The target is a YCII-related domain-containing protein: MQYCLLMHYQEGPEAGLSEEDMAPARAAFARYADDLDAAGVLIGTQVLQSASATTTYTARNGKPEIQDGPFAETRERLGGVFVIDVPDLDAALQWAGRCPAAQWGSVEVRPVAVTYARGTGWYTP

The starting binder is a nanobody (VHH), numbered sequentially along its chain: QLQLVESGGGLVQAGGSMRLSCAASRNISKDPVGWHRQAPGKQRELVANIFVLYTKYADSVKGRFTISRDNTKNTVYLQMNSLKVEDTAVYYCAAFDFDDLDEYWGQGTQVTVSS

Predicted structure:
Amino acid sequence: MQYCLLMHYQEGPEAGLSEEDMAPARAAFARYADDLDAAGVLIGTQVLQSASATTTYTARNGKPEIQDGPFAETRERLGGVFVIDVPDLDAALQWAGRCPAAQWGSVEVRPVAVTYARGTGWYTP
Amino acid sequence: QLQLVESGGGLVQAGGSMRLSCAASRNISKDPVGWHRQAPGKQRELVANIFVLYTKYADSVKGRFTISRDNTKNTVYLQMNSLKVEDTAVYYCAAFDFDDLDEYWGQGTQVTVSS
């Protein structure tokens, strides 16, 4: 069963952290990906740029609107995702407990309903 | 392997103060460190956590307890003021080791608050 581990945290600069302060955390995320891959459970990961690099597009009234910045202003911002294939929620939570983001932010664990693969189309994981 | 040793526990009168220390076997200045407690018959609960400049406290201790660190001594402190009988518990230090992505615990120190 596939789970998304959605990482939410306050970005280092907003918390007063320098790049040097955040380097150990970045190394820990790289190690986390390696551990997931070594265990054979890693499907993929995307670690996002800062929320300040976000552009938001909406067309609710049939008219496009483009906004600089994220759709919502929150203290903990979506910072990335790990997609993992594990037997059940208990296994997913064990991996979430090892995720560096859980230590100062939150890891939202959500099962994947469907996924799209290039060349195959839609399938249930 | 990261080792943690708590100290500073003991008997104290209600309304008093106490400082706990958590000494680490290596530099932990960049690792998340927390204080937890377990009262008799209760589950272990997070009391305070520190990661670089970010700190977090349980609602039951806000304004009374302060977590801090001395990076020159590889030590994290818990300053406990205005102690209450319900603060009686075994206090544990825990650190999340970014090198192996595992959590390490001390043996605990008893804090007893008498009325």
């Amino acid at each position: 069963m596939q789970y998304c581990l959605l990482m939410h945290y306050q970005e280092g600069p907003e918390a007063g952290l320098s790049e040097e302060d955040m380097a150990p955390a970045r190394a820990a995320f790289a190690r986390y990906a390696d551990d997931l891959d070594a265990a054979g459970v890693l499907i993929g990961t995307q670690v996002l740029q800062s929320a300040s690099a976000t552009t938001t597009y909406t067309a609710r009234n049939g008219k496009p609107e483009i906004q600089d910045g994220p759709f919502a202003e929150t203290r903990e911002r979506l910072g990335g995702v790990f997609v993992i294939d594990v037997p059940d929620l208990d296994a997913a939570l064990q991996w979430a407990g090892r995720c560096p983001a859980a230590q100062w932010g939150s890891v939202e664990v959500r099962p994947v309903a469907v996924t799209y693969a290039r060349g195959t189309g839609w399938y249930t994981p | 392997q990261l080792q943690l040793v708590e100290s500073g526990g003991g008997l104290v009168q209600a309304g008093g103060s106490m400082r706990l220390s958590c000494a680490a076997s290596r530099n932990i200045s960049k690792d998340p460190v927390g204080w937890h407690r377990q009262a008799p018959g209760k589950q272990r609960e997070l009391v305070a956590n520190i990661f670089v400049l970010y700190t977090k406290y349980a609602d039951s201790v806000k304004g009374r307890f302060t977590i801090s660190r001395d990076n020159t001594k590889n030590t994290v402190y818990l300053q406990m003021n205005s102690l209450k009988v319900e603060d009686t518990a075994v206090y544990y230090c825990a650190a999340f080791d970014f090198d192996d992505l595992d959590e390490y615990w001390g043996q605990g120190t008893q804090v007893t608050v008498s009325s």

All structures here are computed rather than measured, so every effect on binding is a prediction.

In trial 1, F51V+L53Y is a step backward in predicted binding from the starting design, the first incumbent. The changes remove one aromatic ring from CDR2 and add another. Neither design has a reliable position on the target, so contacts cannot explain the result.

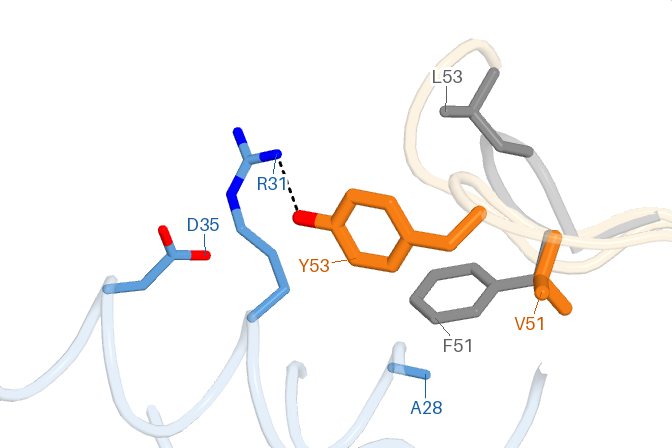
F51V+L53Y is shown with target A28, R31 and D35, the old binder laid onto the new pose (old side chains gray, new ones orange, target residues blue). These views use one predicted model apiece and draw its polar contacts as dashes; a bond that most other predictions lack is treated as absent in the text.

Trial 2 makes F51V alone, and the computed verdict is worse binding. Replacing the ring with a small branched side chain is thus unfavorable by itself, though both poses are too uncertain to show why.

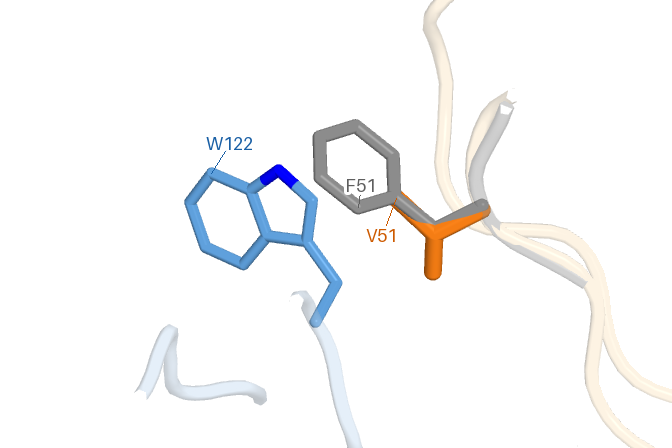
F51V is shown with target W122, the old binder laid onto the new pose.

According to the prediction for trial 3, Y54R+F98R binds worse than the incumbent. Aromatic residues in CDR2 and CDR3 become positively charged. No dependable pose emerges, and the two effects cannot be separated.

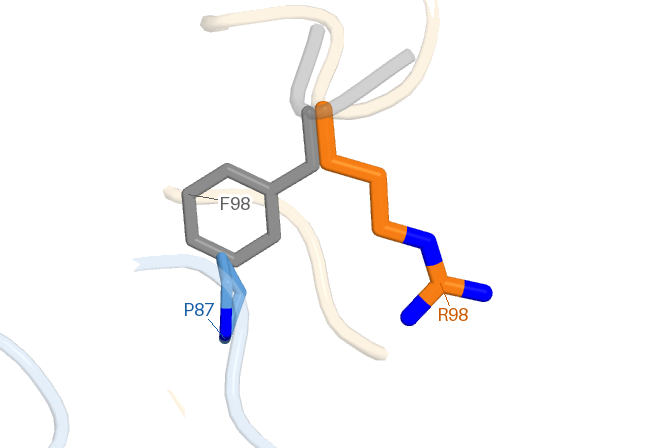
F98R appears with target P87, the old binder superposed on the new pose.

The L101I variant of trial 4 is a weaker predicted binder than the incumbent. This CDR3 change only moves a side-chain branch closer to the backbone, and with the interface unresolved, the loss goes unexplained.

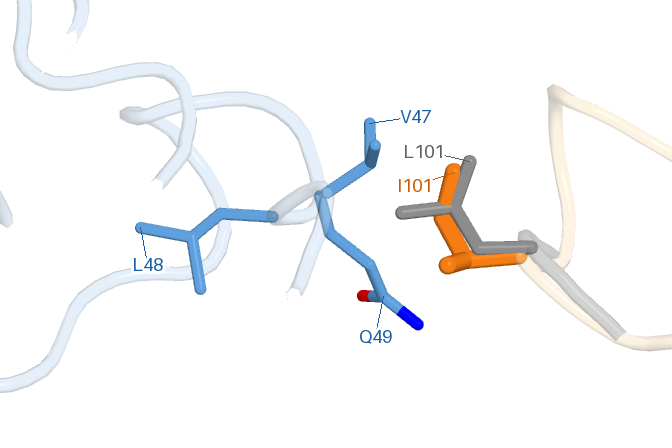
L101I appears with target V47, L48 and Q49, the old binder superposed on the new pose.

In trial 5, Y54I is a large improvement in modeled binding. The nanobody now takes a well-defined pose, with I54 of CDR2 nestled against target Q10, A15, L17 and W104. This largely nonpolar patch plausibly suits a compact aliphatic side chain better than a long, hydroxyl-tipped ring. The variant becomes the incumbent.

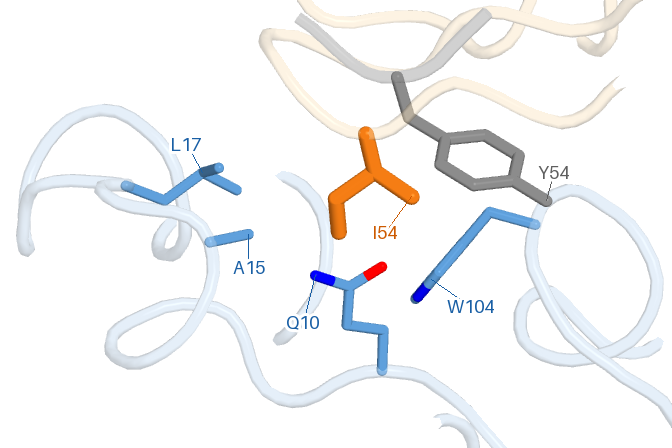
Y54I is shown among target Q10, A15, L17 and W104.

For N49K in trial 6, the computed verdict is much worse binding. In the incumbent, N49 of CDR2 hydrogen-bonds to the backbone of target Q103, whereas the variant cannot be placed reliably. Lysine is probably too long to replace the short amide there.

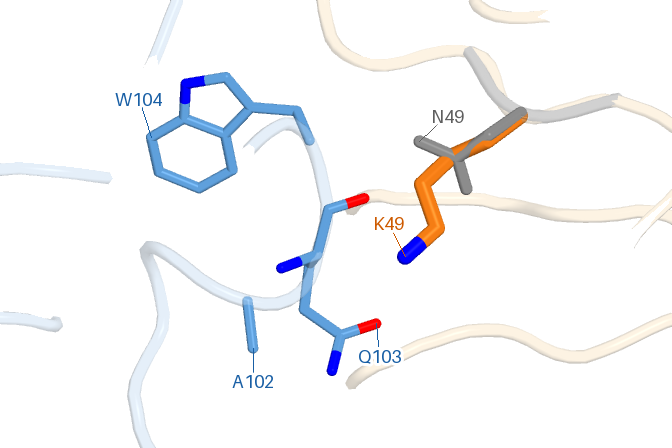
N49K is laid onto the earlier pose beside target A102, Q103 and W104.

In trial 7, F51M+F96Q is predicted to bind far worse than the incumbent. Beforehand, binder F51 rests on target W104, and F96 of CDR3 lies against target R98 and Q103. With both rings gone, the pose becomes uncertain. Lost flat packing surface is a likely cause, but neither change can be singled out.

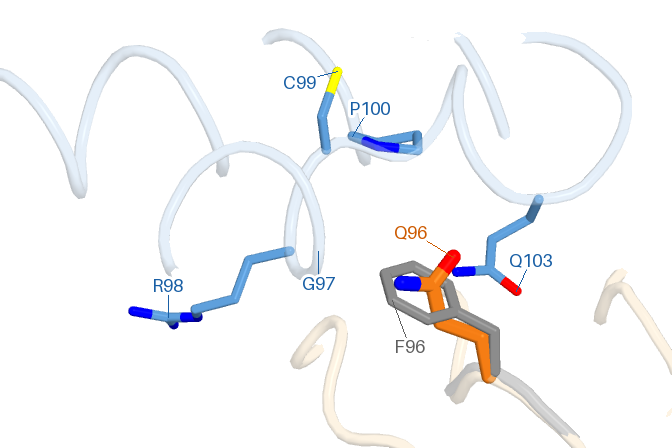
F96Q is laid onto the earlier pose beside target G97, R98, C99, P100 and Q103.

The F51Y variant of trial 8 is about level with the incumbent in expected binding. Tyrosine keeps the contact with target W104 and reaches target L17, while binder P32 loses its own contact with W104. Gain and loss may cancel, and the change is not kept.

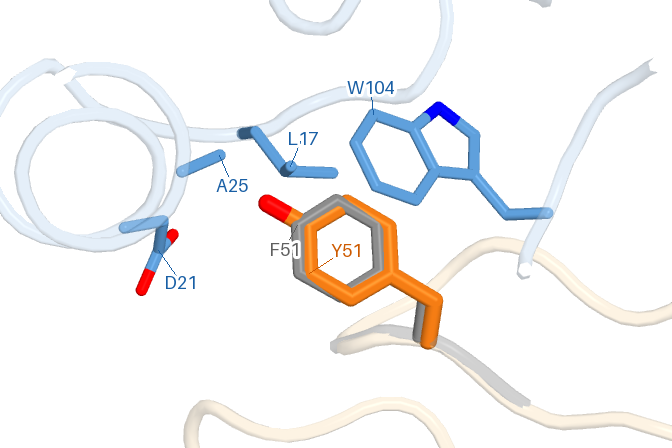
F51Y is shown with target L17, D21, A25 and W104.

In trial 9, F51W improves on the incumbent in predicted binding. Where phenylalanine meets only target W104, tryptophan also spans target L17 and A25, and binder K56 gains a hydrogen bond to the backbone of target G105. The larger ring system seems to fill this hydrophobic space more fully. F51W is carried forward with Y54I.

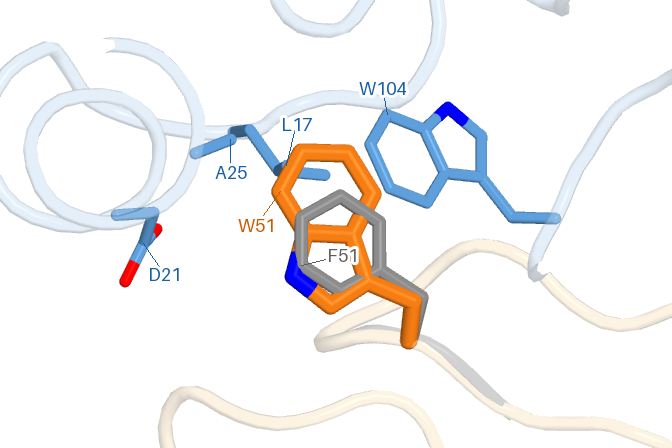
F51W is shown with target L17, D21, A25 and W104.

Trial 10 makes V52L+D99T, and the modeled verdict is worse binding. In CDR2, leucine touches target L17 and D21 just as valine does. In CDR3, the backbone hydrogen bond from D99 to target R31 gives way to a glancing contact. Binder K30 also trades packing against target P24 for a salt bridge with target D21. The lost hydrogen bond may matter, but neither change is tested alone.

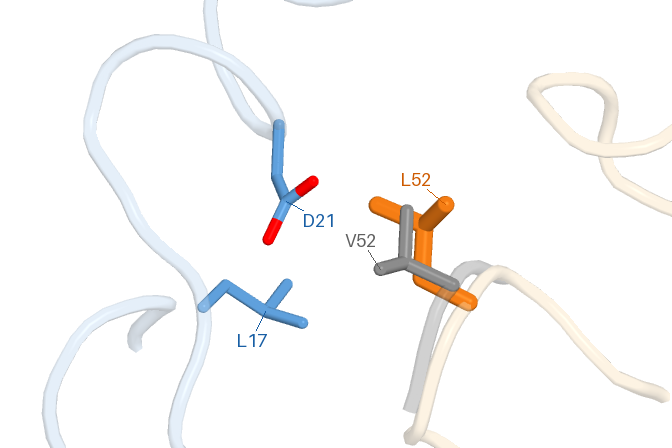
V52L appears beside target L17 and D21.

According to the prediction for trial 11, P32I+F96M binds far worse than the incumbent. P32 of CDR1 sits against target Q103 and W104, and binder F96 against target R98 and Q103, but the variant has no trustworthy pose. Proline's rigid ring may help shape CDR1, although this trial alone cannot apportion the loss.

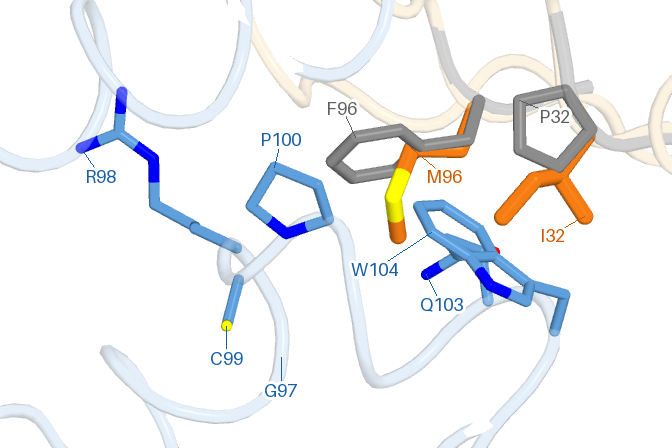
P32I+F96M is laid onto the earlier pose with target G97, R98, C99, P100, Q103 and W104.

The L101W+E103Q variant of trial 12 is a much weaker predicted binder than the incumbent. Binder L101 fits against the helical target residues A28, R31 and Y32, while binder E103 only grazes target Q103. After the changes, the pose is unresolved. Tryptophan may crowd the helix, though the lost negative charge could also contribute.

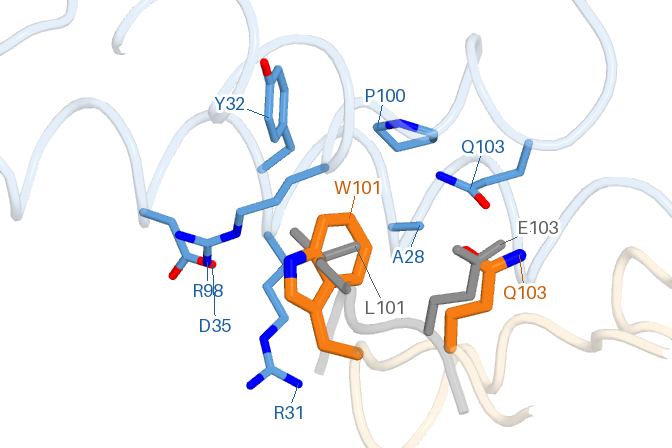
L101W+E103Q is shown with target A28, R31, Y32, D35, R98, P100 and Q103.

In trial 13, L53F is a large step backward in computed binding. Leucine at this CDR2 position contacts target G16 and L17, whereas phenylalanine retains only L17. A rigid ring may follow this loop poorly, but that small difference hardly explains so large a drop.

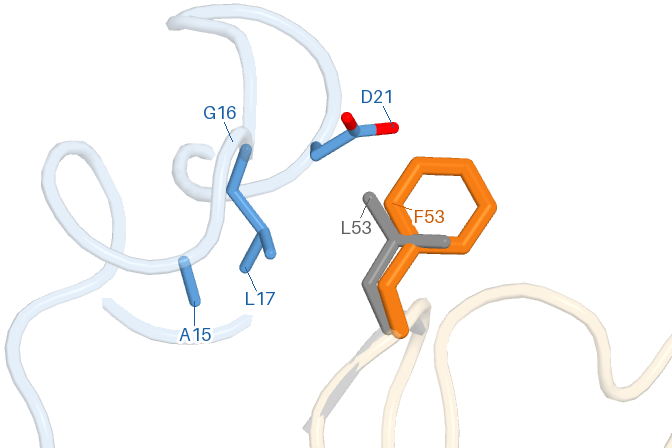
L53F appears beside target A15, G16, L17 and D21.

For F98N in trial 14, the predicted verdict is much worse binding. Binder F98 bridges target P24, A25 and A28 on a helix and target W104 in a loop. With asparagine, no reliable pose remains, presumably because a small polar amide cannot cover this hydrophobic surface.

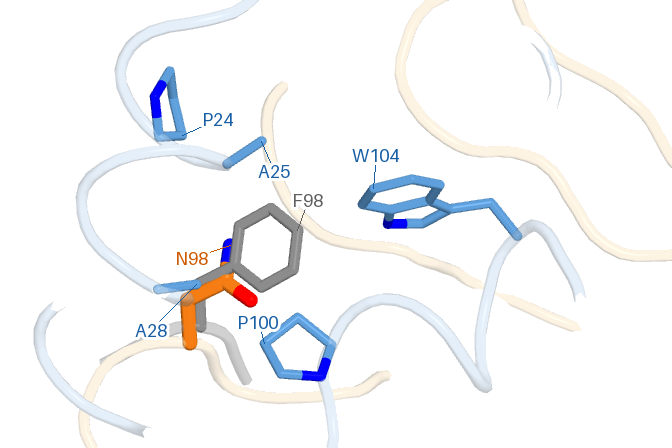
F98N is shown among target P24, A25, A28, P100 and W104.

In trial 15, L101Y is predicted to bind far worse than the incumbent. Tyrosine gives up leucine's contacts with target A28, R31 and Y32, instead touching target D35 and R98 and hydrogen-bonding to D35. Binder W51 leaves target L17 and gains target A28, P100 and Q103. Binder P32 loses target W104, and binder N49 loses its backbone partner, target Q103. The longer ring apparently shifts the whole interface, at a cost the new hydrogen bond does not repay.

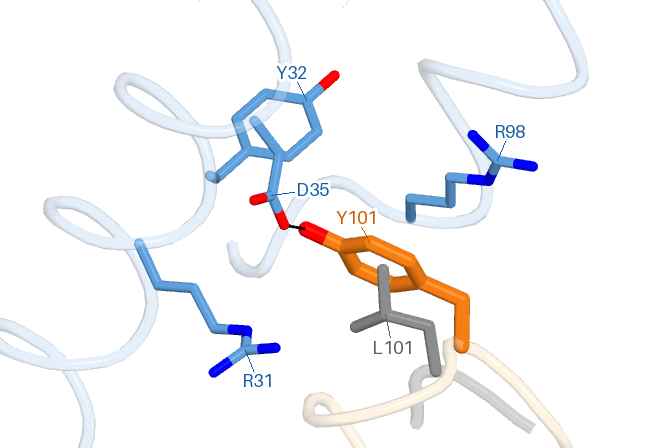
L101Y is shown with target R31, Y32, D35 and R98, the old binder laid onto the new pose.

The L53K+F96M variant of trial 16 is a stronger predicted binder than the incumbent and replaces it. Binder K53 preserves the packing against target G16 and L17 and adds a hydrogen bond to the G16 backbone. Binder M96 keeps phenylalanine's contacts with target R98 and Q103. Nearby, binder D102 gains a salt bridge with target R98, and binder E103 a hydrogen bond to target Q103. Flexible side chains may let these polar contacts form, though neither change can be credited alone. The presence of F96M here suggests that P32I drives the loss in trial 11.

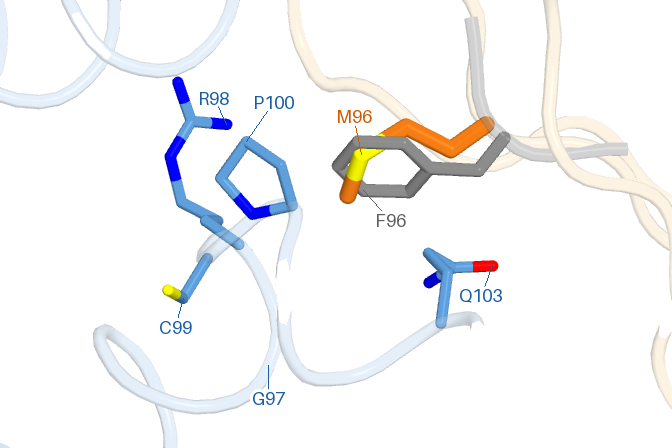
F96M is shown with target G97, R98, C99, P100 and Q103.

The best design in the series carries F51W+L53K+Y54I+F96M, has a confidently modeled interface and is predicted to bind far better than the start: QLQLVESGGGLVQAGGSMRLSCAASRNISKDPVGWHRQAPGKQRELVANIWVKITKYADSVKGRFTISRDNTKNTVYLQMNSLKVEDTAVYYCAAMDFDDLDEYWGQGTQVTVSS

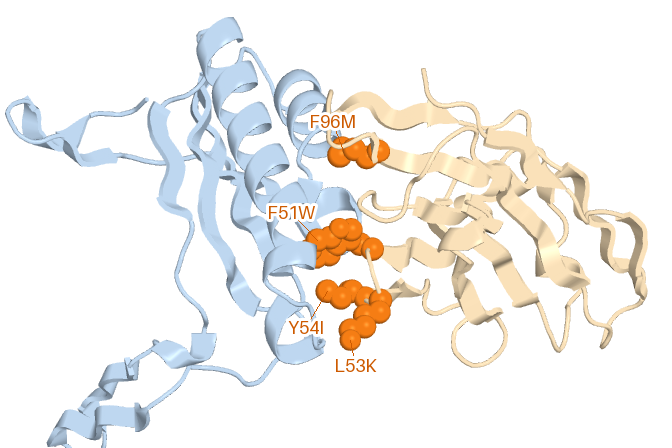
The whole complex shows the target in pale blue and the binder in pale orange, with the side chains from F51W+L53K+Y54I+F96M as orange spheres.

The predictions favor a binder that covers the hydrophobic surface around target L17 and W104. In CDR2, this calls for a compact aliphatic residue such as isoleucine at 54, a large aromatic at 51, preferably tryptophan, and a flexible chain at 53 that can reach the target's loop backbone. In CDR3, the models favor phenylalanine at 98 and leucine at 101 against the helical stretch from target P24 to Y32, with methionine or phenylalanine at binder position 96.

Around this core, the favored binder keeps P32 against target Q103 and W104, V52 against target L17 and D21, and the short amide of N49 at the target Q103 backbone. Binder K56 and D102 add salt bridges to target E76 and R98, respectively. The predictions argue against tyrosine at binder position 54, aromatic rings at 53 or 101, valine at 51, a small polar residue at 98 and lysine at 49. Extra bulk is favored where it extends the existing packing, and disfavored where it displaces contacts already made.